User: The target is Peptidase C39-like domain-containing protein.

Target sequence: MKIDPRAFSKDGFLKDQDYLSNFPYGRYPTSFNGCGWVAIYNAEYAAGRGIAVEAVYEAMRRILPYEGTHGTPFPTMVRYFKEKHIPIARIYGSGEELVRIVRESAAPRGILRYIEGREPHYIAFVRVSDETPARYRFFNAADGKEDFVETMEYFRREHLGGRRVVRLLLPGEEREDARARCKNHIVDAKWSEHLPRRCVQYPVLRRKNSFEPLSGIGRGA

Starting nanobody, numbered sequentially: QVQLVESGGGLVQTGDSLRLSCAASGRTFSLNTMGWFRQAPGKERELVAAIKASGRRTYYADFAKGRFTISRDNAKNMLYLRMSSLKPEDTAVYYCAAYELDEDEDSVSFYEYWGQGTQVTVSS

A model of the two together, with the target as the first chain:
Amino acid sequence: MKIDPRAFSKDGFLKDQDYLSNFPYGRYPTSFNGCGWVAIYNAEYAAGRGIAVEAVYEAMRRILPYEGTHGTPFPTMVRYFKEKHIPIARIYGSGEELVRIVRESAAPRGILRYIEGREPHYIAFVRVSDETPARYRFFNAADGKEDFVETMEYFRREHLGGRRVVRLLLPGEEREDARARCKNHIVDAKWSEHLPRRCVQYPVLRRKNSFEPLSGIGRGA
Amino acid sequence: QVQLVESGGGLVQTGDSLRLSCAASGRTFSLNTMGWFRQAPGKERELVAAIKASGRRTYYADFAKGRFTISRDNAKNMLYLRMSSLKPEDTAVYYCAAYELDEDEDSVSFYEYWGQGTQVTVSS
């Protein structure tokens, strides 16, 4: 399977799904509906897991429901990490809560699902600074631009607008012996927790208003 | 009651153009992916084109690229397929489709809505 080099950033991230039209993802090419598996690849690549593009693509392609007609459902994104035994936090919230959650968790990377225009889109982000506020690199934005670097607050203001609900995945890091210390570790946690880089637990927010519940992959799922 | 109703089919000659319309009623599909499919006699139904809710992302089957254009008007709850340079092999019943995904935290429900079809016949 040949990947168009224009799909890649200089340092090996997938920056633009429009160059992946030769990667069928259910009934459609990845260029149409594949932002979910592209975001997973970018998060895995940032974690240094050494996973090939094709391995992520095939793993997601195999679990994709409904011929990918409505893209990748959020539970399908979670299933990837669960089957790979990678710890994960699932968070539902507003754009403003997103900024606070990412700041307070100090997450080194994550995957955001948000409404871009009229449809959901997945984007990976990677922390690239130790500043306050931290800066993040974002990949495969829906507008087809190259990857870019900005604060999460700037991203929220400029790209989320008044959109009311976002979904966030914060995967943990893999270590040399992650199975021994962090395997299958998905937990509910308080916002005040700061997680170590090598075995990351992020808070899982539970909501009682119009947001969707976070059960299913939480502690004891 | 959700309905998708295709119109604009008919008999045309090779090289002609034709515009298909799909009127959706019973709900608004402005947040949904929509598409056109076709089925020739004795063949499997095949995807012709699809369009995302925003209208910004589209997909075309190889046989449709460069000849067909999918578009939508969300204010009118309408989907369109403009077909140009028509060929006899484009003869088929053309169907409008819309899709809905309902997500729970652990489960997904998927719904397909289909029109009854409109016949397109392209003579030599």

Reply: All structures and changes in binding described here are predictions, not measurements.

User: What does R57M do to the binder?

Reply: R57 in CDR2 rests against target Q17 and F32, forms a salt bridge with D18 and hydrogen-bonds to the S31 backbone. The predicted effect is strongly negative. The binder shifts, and methionine only grazes target S31 and F32, probably because it cannot replace arginine's charge and hydrogen-bond donors.

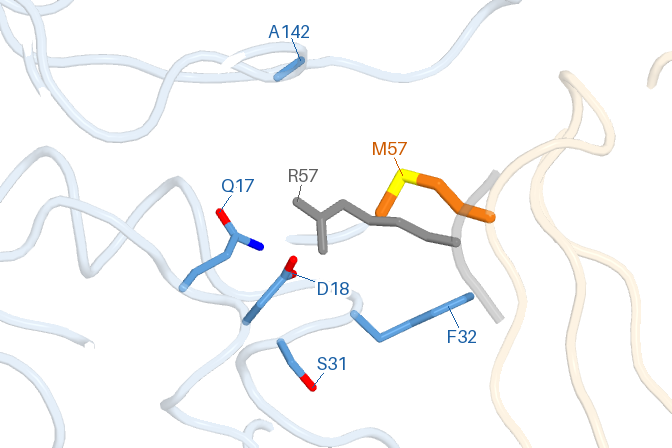
R57M, with the old side chain gray, the new one orange, and target Q17, D18, S31 and F32 blue. Throughout, dashed lines are the polar contacts of just the one model drawn; the discussion ignores those that don't recur across predictions.

User: What about N32H/A53R?

Reply: N32 in CDR1 brushes target H70, while A53 in CDR2 contacts target R118 and bonds through its backbone to E119. The pair has a negative predicted effect. Histidine meets H70 more fully, but arginine keeps only the backbone bond, perhaps repelled by the like-charged R118. Neither substitution is isolated.

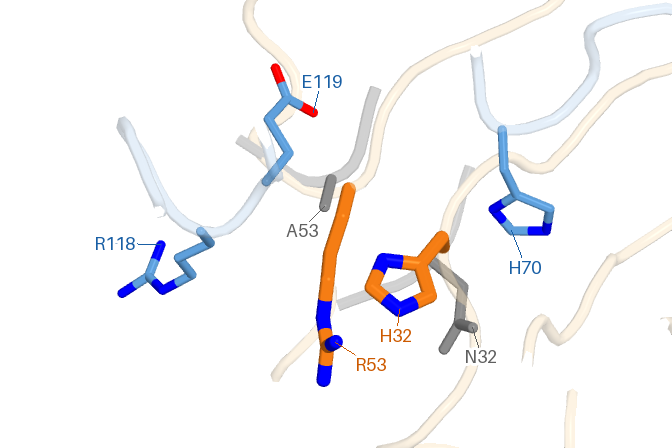
N32H/A53R beside target H70, R118 and E119.

User: And Y59R/Y99I?

Reply: Y59 in CDR2 lies against target Y28, P29 and F32, and Y99 in CDR3 against target T69. The prediction is strongly negative. No reliable pose emerges, so the loss of two aromatic contacts is only a possible explanation.

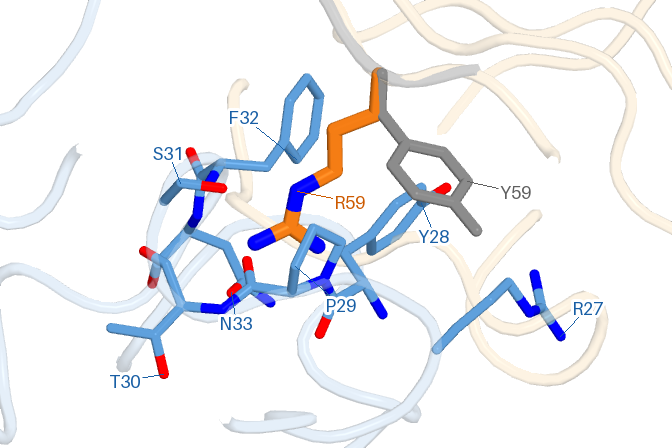
Y59R laid onto the baseline pose, near target Y28, P29 and F32.

User: How does S107D fare?

Reply: S107 in CDR3 just reaches target P75. Predicted binding is essentially unchanged. The pose moves and aspartate finds no lasting partner, suggesting that this side chain contributes little.

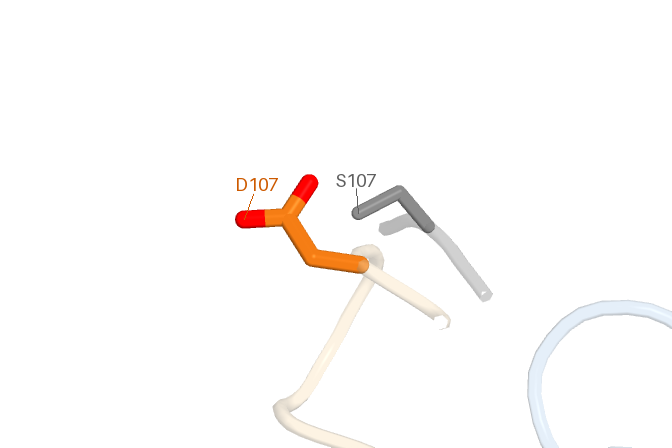
S107D, with no target residue close enough to draw.

User: What happens with Y99R/L101R?

Reply: In CDR3, Y99 contacts target T69, and L101 nestles against target Y66, H70 and P73. A large negative effect is predicted. The variant cannot be placed with confidence, but two positive charges may suit this partly hydrophobic patch poorly.

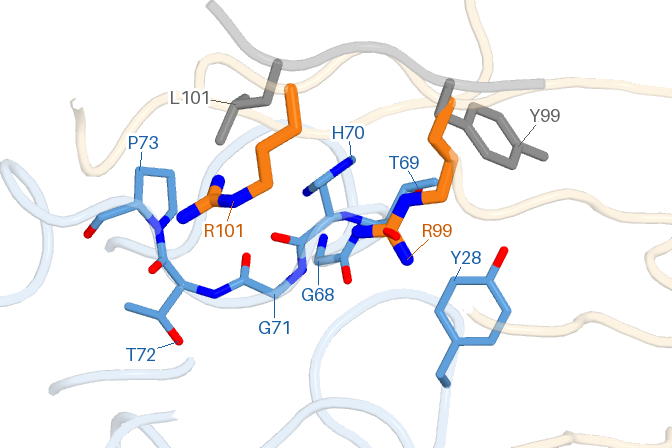
Y99R/L101R laid onto the baseline pose, near target T69, H70 and P73.

User: And with A53V/Y99Q?

Reply: Binder A53 meets target R118 and E119, and binder Y99 meets target T69. The predicted effect is strongly negative. There is no dependable pose to interpret. Losing the ring at 99 is a plausible cause, though valine may contribute.

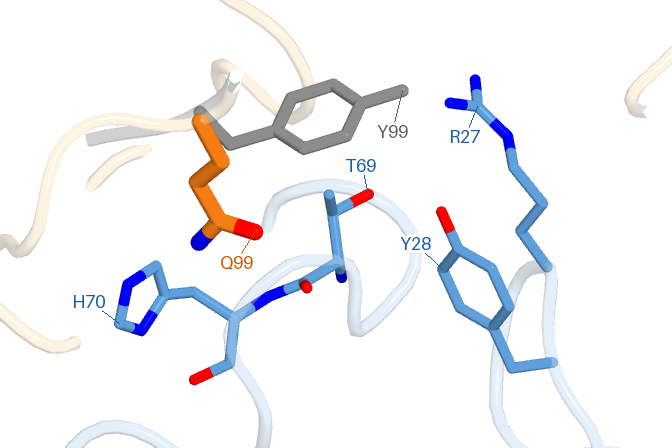
Y99Q laid onto the baseline pose, near target R27, Y28, T69 and H70.

User: What does Y99E do alone?

Reply: It replaces the tyrosine lying against target T69, and the prediction is strongly negative. Glutamate hardly reaches T69. The binder shifts, gaining some contacts but losing others, including the bond from its A53 backbone to target E119. This site probably prefers a broad, uncharged side chain.

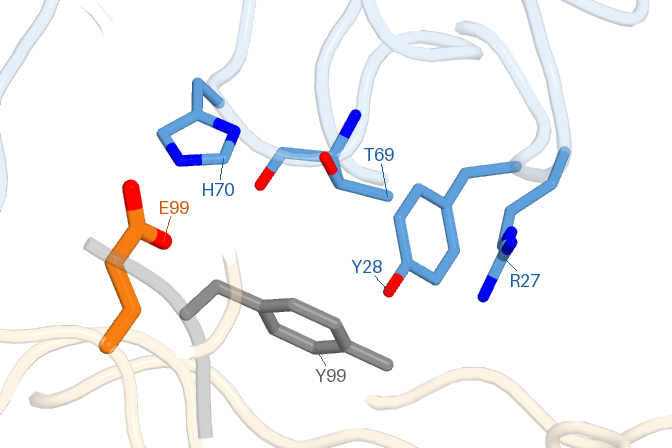
Y99E beside target R27, Y28, T69 and H70.

User: What about E103Y/E112Y?

Reply: Both are in CDR3. E103 forms salt bridges with target R113 and R167 and bonds to the F74 backbone, while binder E112 has no stable contact. The predicted effect is large and negative. In a shifted pose, Y103 touches target I115 and P120 and makes a backbone bond to R113, while Y112 skims target T69. The lost charge pairing is the likeliest cause, though it is not isolated.

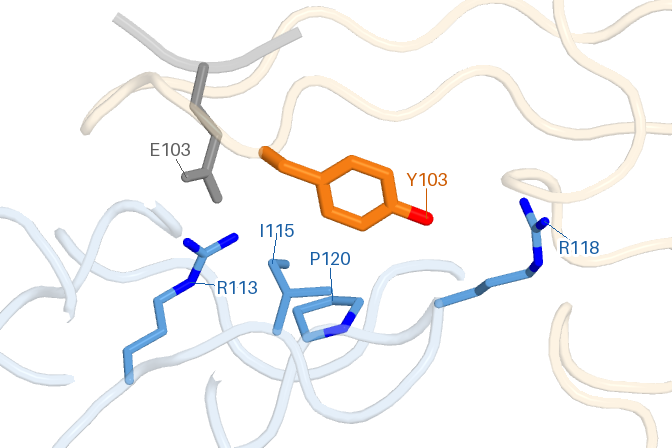
E103Y near target R113, I115 and P120, with the old binder laid onto the new pose.

User: How does S54Y compare?

Reply: S54 in CDR2 hydrogen-bonds to target E119 through both backbone and side chain. The prediction comes out negative. Tyrosine keeps the backbone bond and leans on target G117 and R118, but the side-chain bond disappears, as does binder E103's bridge to target R167. Serine's short reach seems better matched to E119.

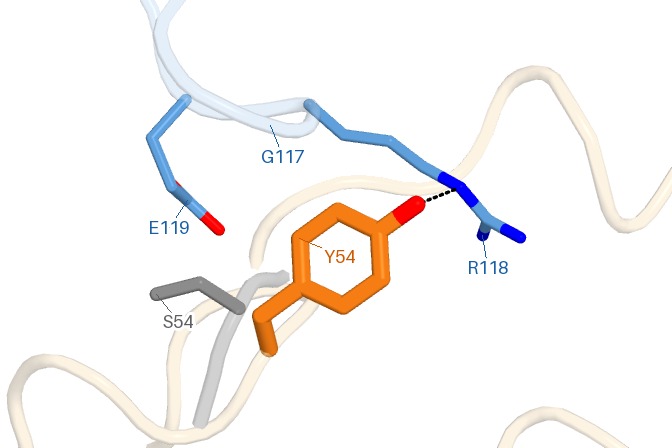
S54Y beside target G117, R118 and E119.

User: And A53T/Y99F?

Reply: In the baseline, A53 contacts target R118 and E119, and Y99 contacts target T69. The predicted effect is neutral. Threonine keeps the R118 contact but loses the E119 bond, while phenylalanine retains T69 and adds a backbone bond to target H70. Alongside the other substitutions at 99, this suggests that the ring matters more than the hydroxyl.

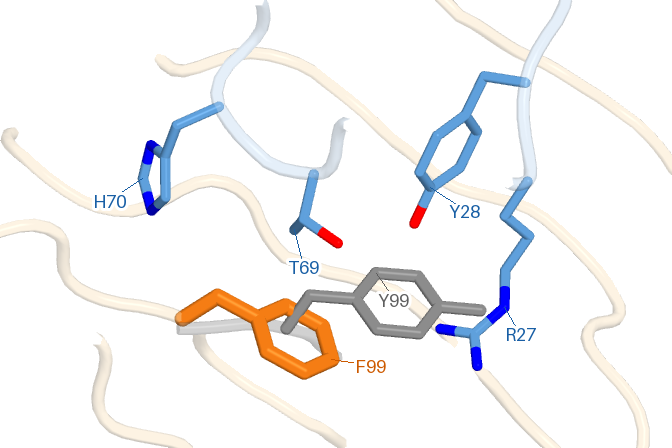
Y99F beside target R27, Y28, T69 and H70.

User: What comes of K52G/L101Y?

Reply: K52 in CDR2 lies along target F32 and E119, and binder L101 against target Y66, H70 and P73. Together the substitutions have a negative predicted effect. Glycine scarcely reaches lysine's partners, and tyrosine gives up P73 while bonding to the H70 backbone. The pose shifts and binder R57 loses its bonds to target D18 and S31, which may explain the cost. Either substitution could be responsible.

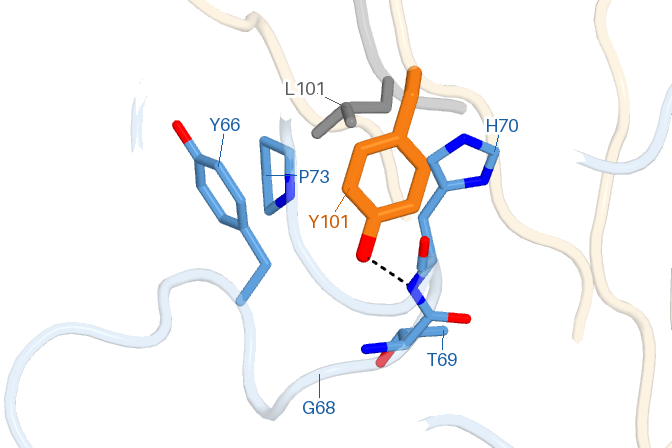
L101Y beside target Y66, H70 and P73.

User: What about R56K/L101E?

Reply: R56 in CDR2 grazes target D143, and binder L101 covers target Y66, H70 and P73. The prediction is negative. Lysine has no steady partner, while glutamate leaves leucine's patch to pair with target R113 in an altered pose. The new salt bridge apparently fails to make up for lost packing and hydrogen bonds.

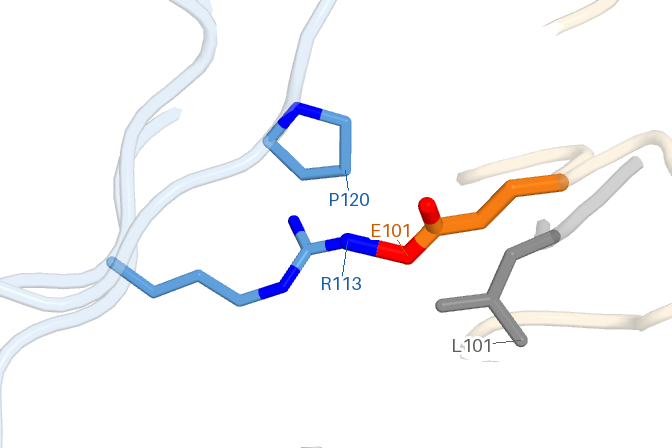
L101E near target R113 and P120, with the old binder laid onto the new pose.

User: And L31I?

Reply: L31 in CDR1 rests on target R118. Little changes in predicted binding. The binder shifts and a backbone bond to R118 replaces the packing, so that packing appears dispensable.

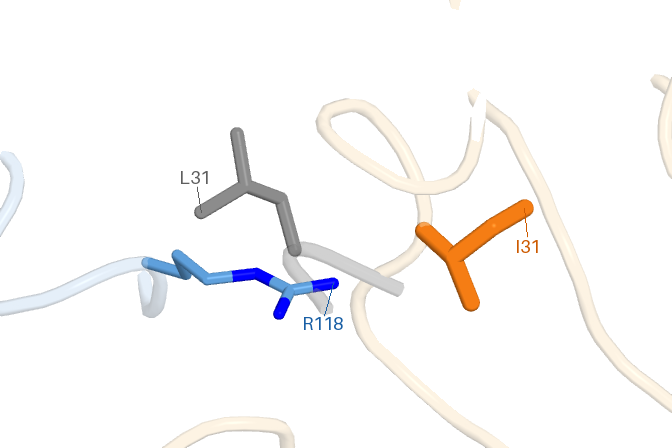
L31I beside target R118.

User: How does R56F/F110I fare?

Reply: Binder R56 lightly touches target D143, and F110 in CDR3 sits against target Y66 and T69. A negative effect is predicted. The pose moves, F56 makes no lasting contact, and I110 retains only target Y66. Reduced coverage at 110 may matter, but so may losing R56.

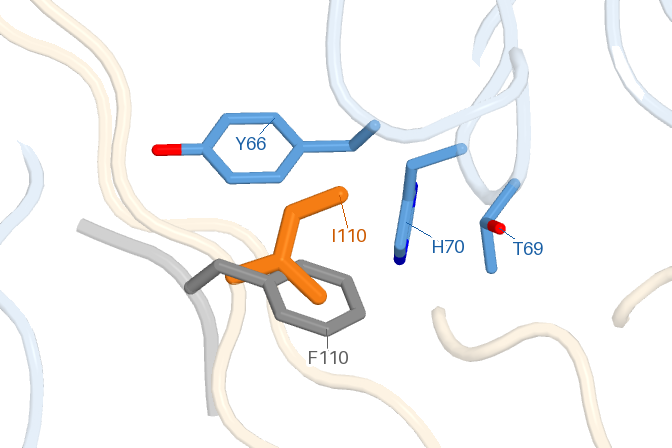
F110I near target Y66, T69 and H70, with the old binder laid onto the new pose.

User: What does T33I/D102I do?

Reply: T33 in CDR1 touches target F32, while D102 in CDR3 has no stable contact. The predicted effect is positive, and this variant becomes the baseline. I33 stays against F32, and I102 still has no steady partner. Binder N32 now meets target H70, and binder K52 bonds to the F32 backbone. A more hydrophobic side chain may suit F32, although removing the charge at 102 could also help.

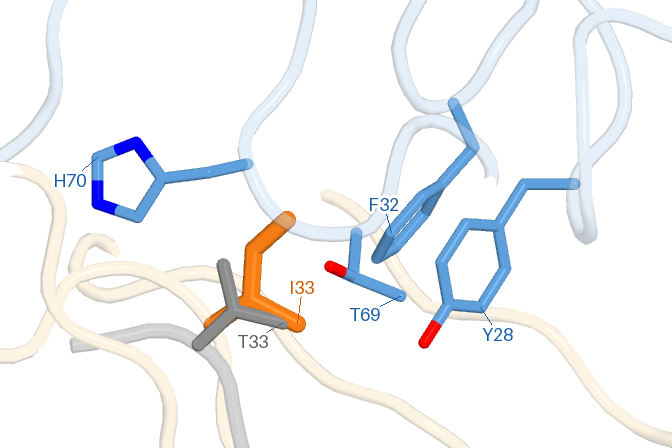
T33I beside target Y28, F32, T69 and H70.

User: What about adding F29D?

Reply: F29 in CDR1 makes only glancing contact with target R118. The prediction is positive, so F29D joins the baseline. Aspartate also only brushes R118, but in the shifted pose binder K52 forms a salt bridge with target E119, and binder A53 and Y99 gain packing against target E119 and H70, respectively. Attraction to R118 might encourage this shift, though the direct contacts do not explain the gain.

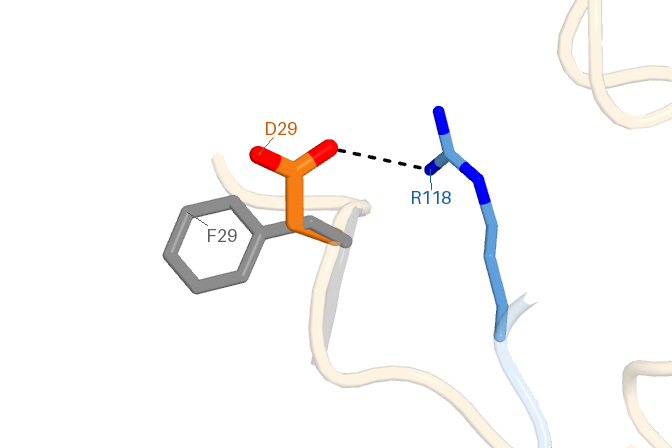
F29D near target R118, with the old binder laid onto the new pose.

User: And F110V?

Reply: In this baseline, F110 spans target P65, Y66, H70 and P73. The predicted effect is negligible, and the baseline stands. The pose shifts and valine keeps just Y66 and H70, suggesting that a ring is not essential here.

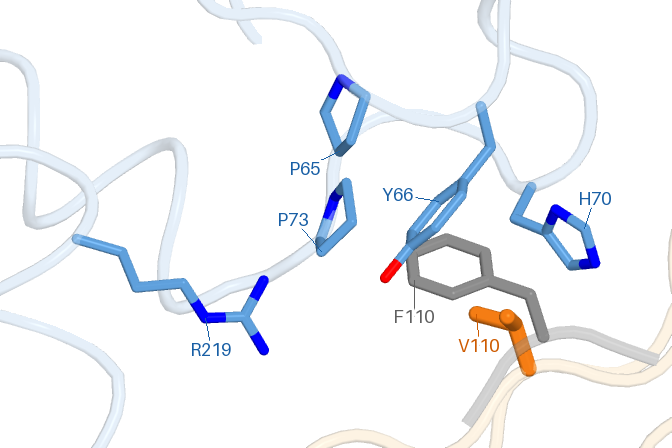
F110V beside target P65, Y66, H70 and P73.

User: Which design is best overall?

Reply: F29D/T33I/D102I has a confidently modelled interface and a large positive predicted effect relative to the start.

Its sequence is: QVQLVESGGGLVQTGDSLRLSCAASGRTDSLNIMGWFRQAPGKERELVAAIKASGRRTYYADFAKGRFTISRDNAKNMLYLRMSSLKPEDTAVYYCAAYELIEDEDSVSFYEYWGQGTQVTVSS

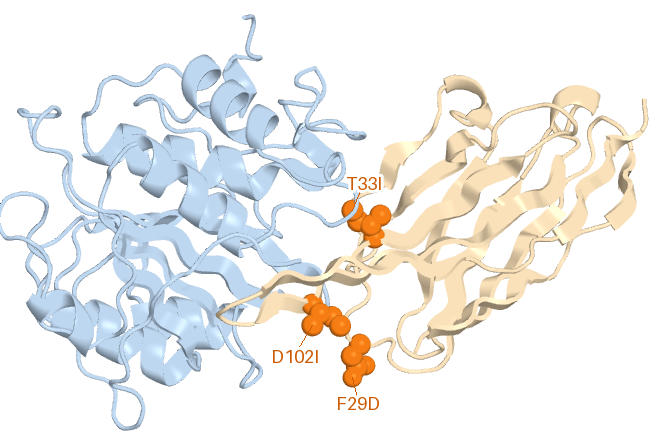
The final complex, with the target pale blue, the binder pale orange and the F29D/T33I/D102I side chains as orange spheres.

User: What does this target want from a binder?

Reply: The predictions favor hydrophobic packing combined with matched charges. Binder I33, A50 and Y59 cover target Y28 and F32. In CDR3, an aromatic residue at 99 and leucine at 101 suit the patch around target T69, H70 and P73, while 110 accepts phenylalanine or valine in the final design.

The favored polar anchors are arginine at 57 for target D18, lysine at 52 and serine at 54 for target E119, and glutamate at 103 for target R113 and R167. Aspartate at 29 is also favored despite little direct contact, as is I102 together with I33.

The predictions argue against removing those charge pairs, losing the ring at 99, placing tyrosine at 54 or putting a charge at 101, though the evidence at 52, 59, 101 and 103 comes only from paired substitutions.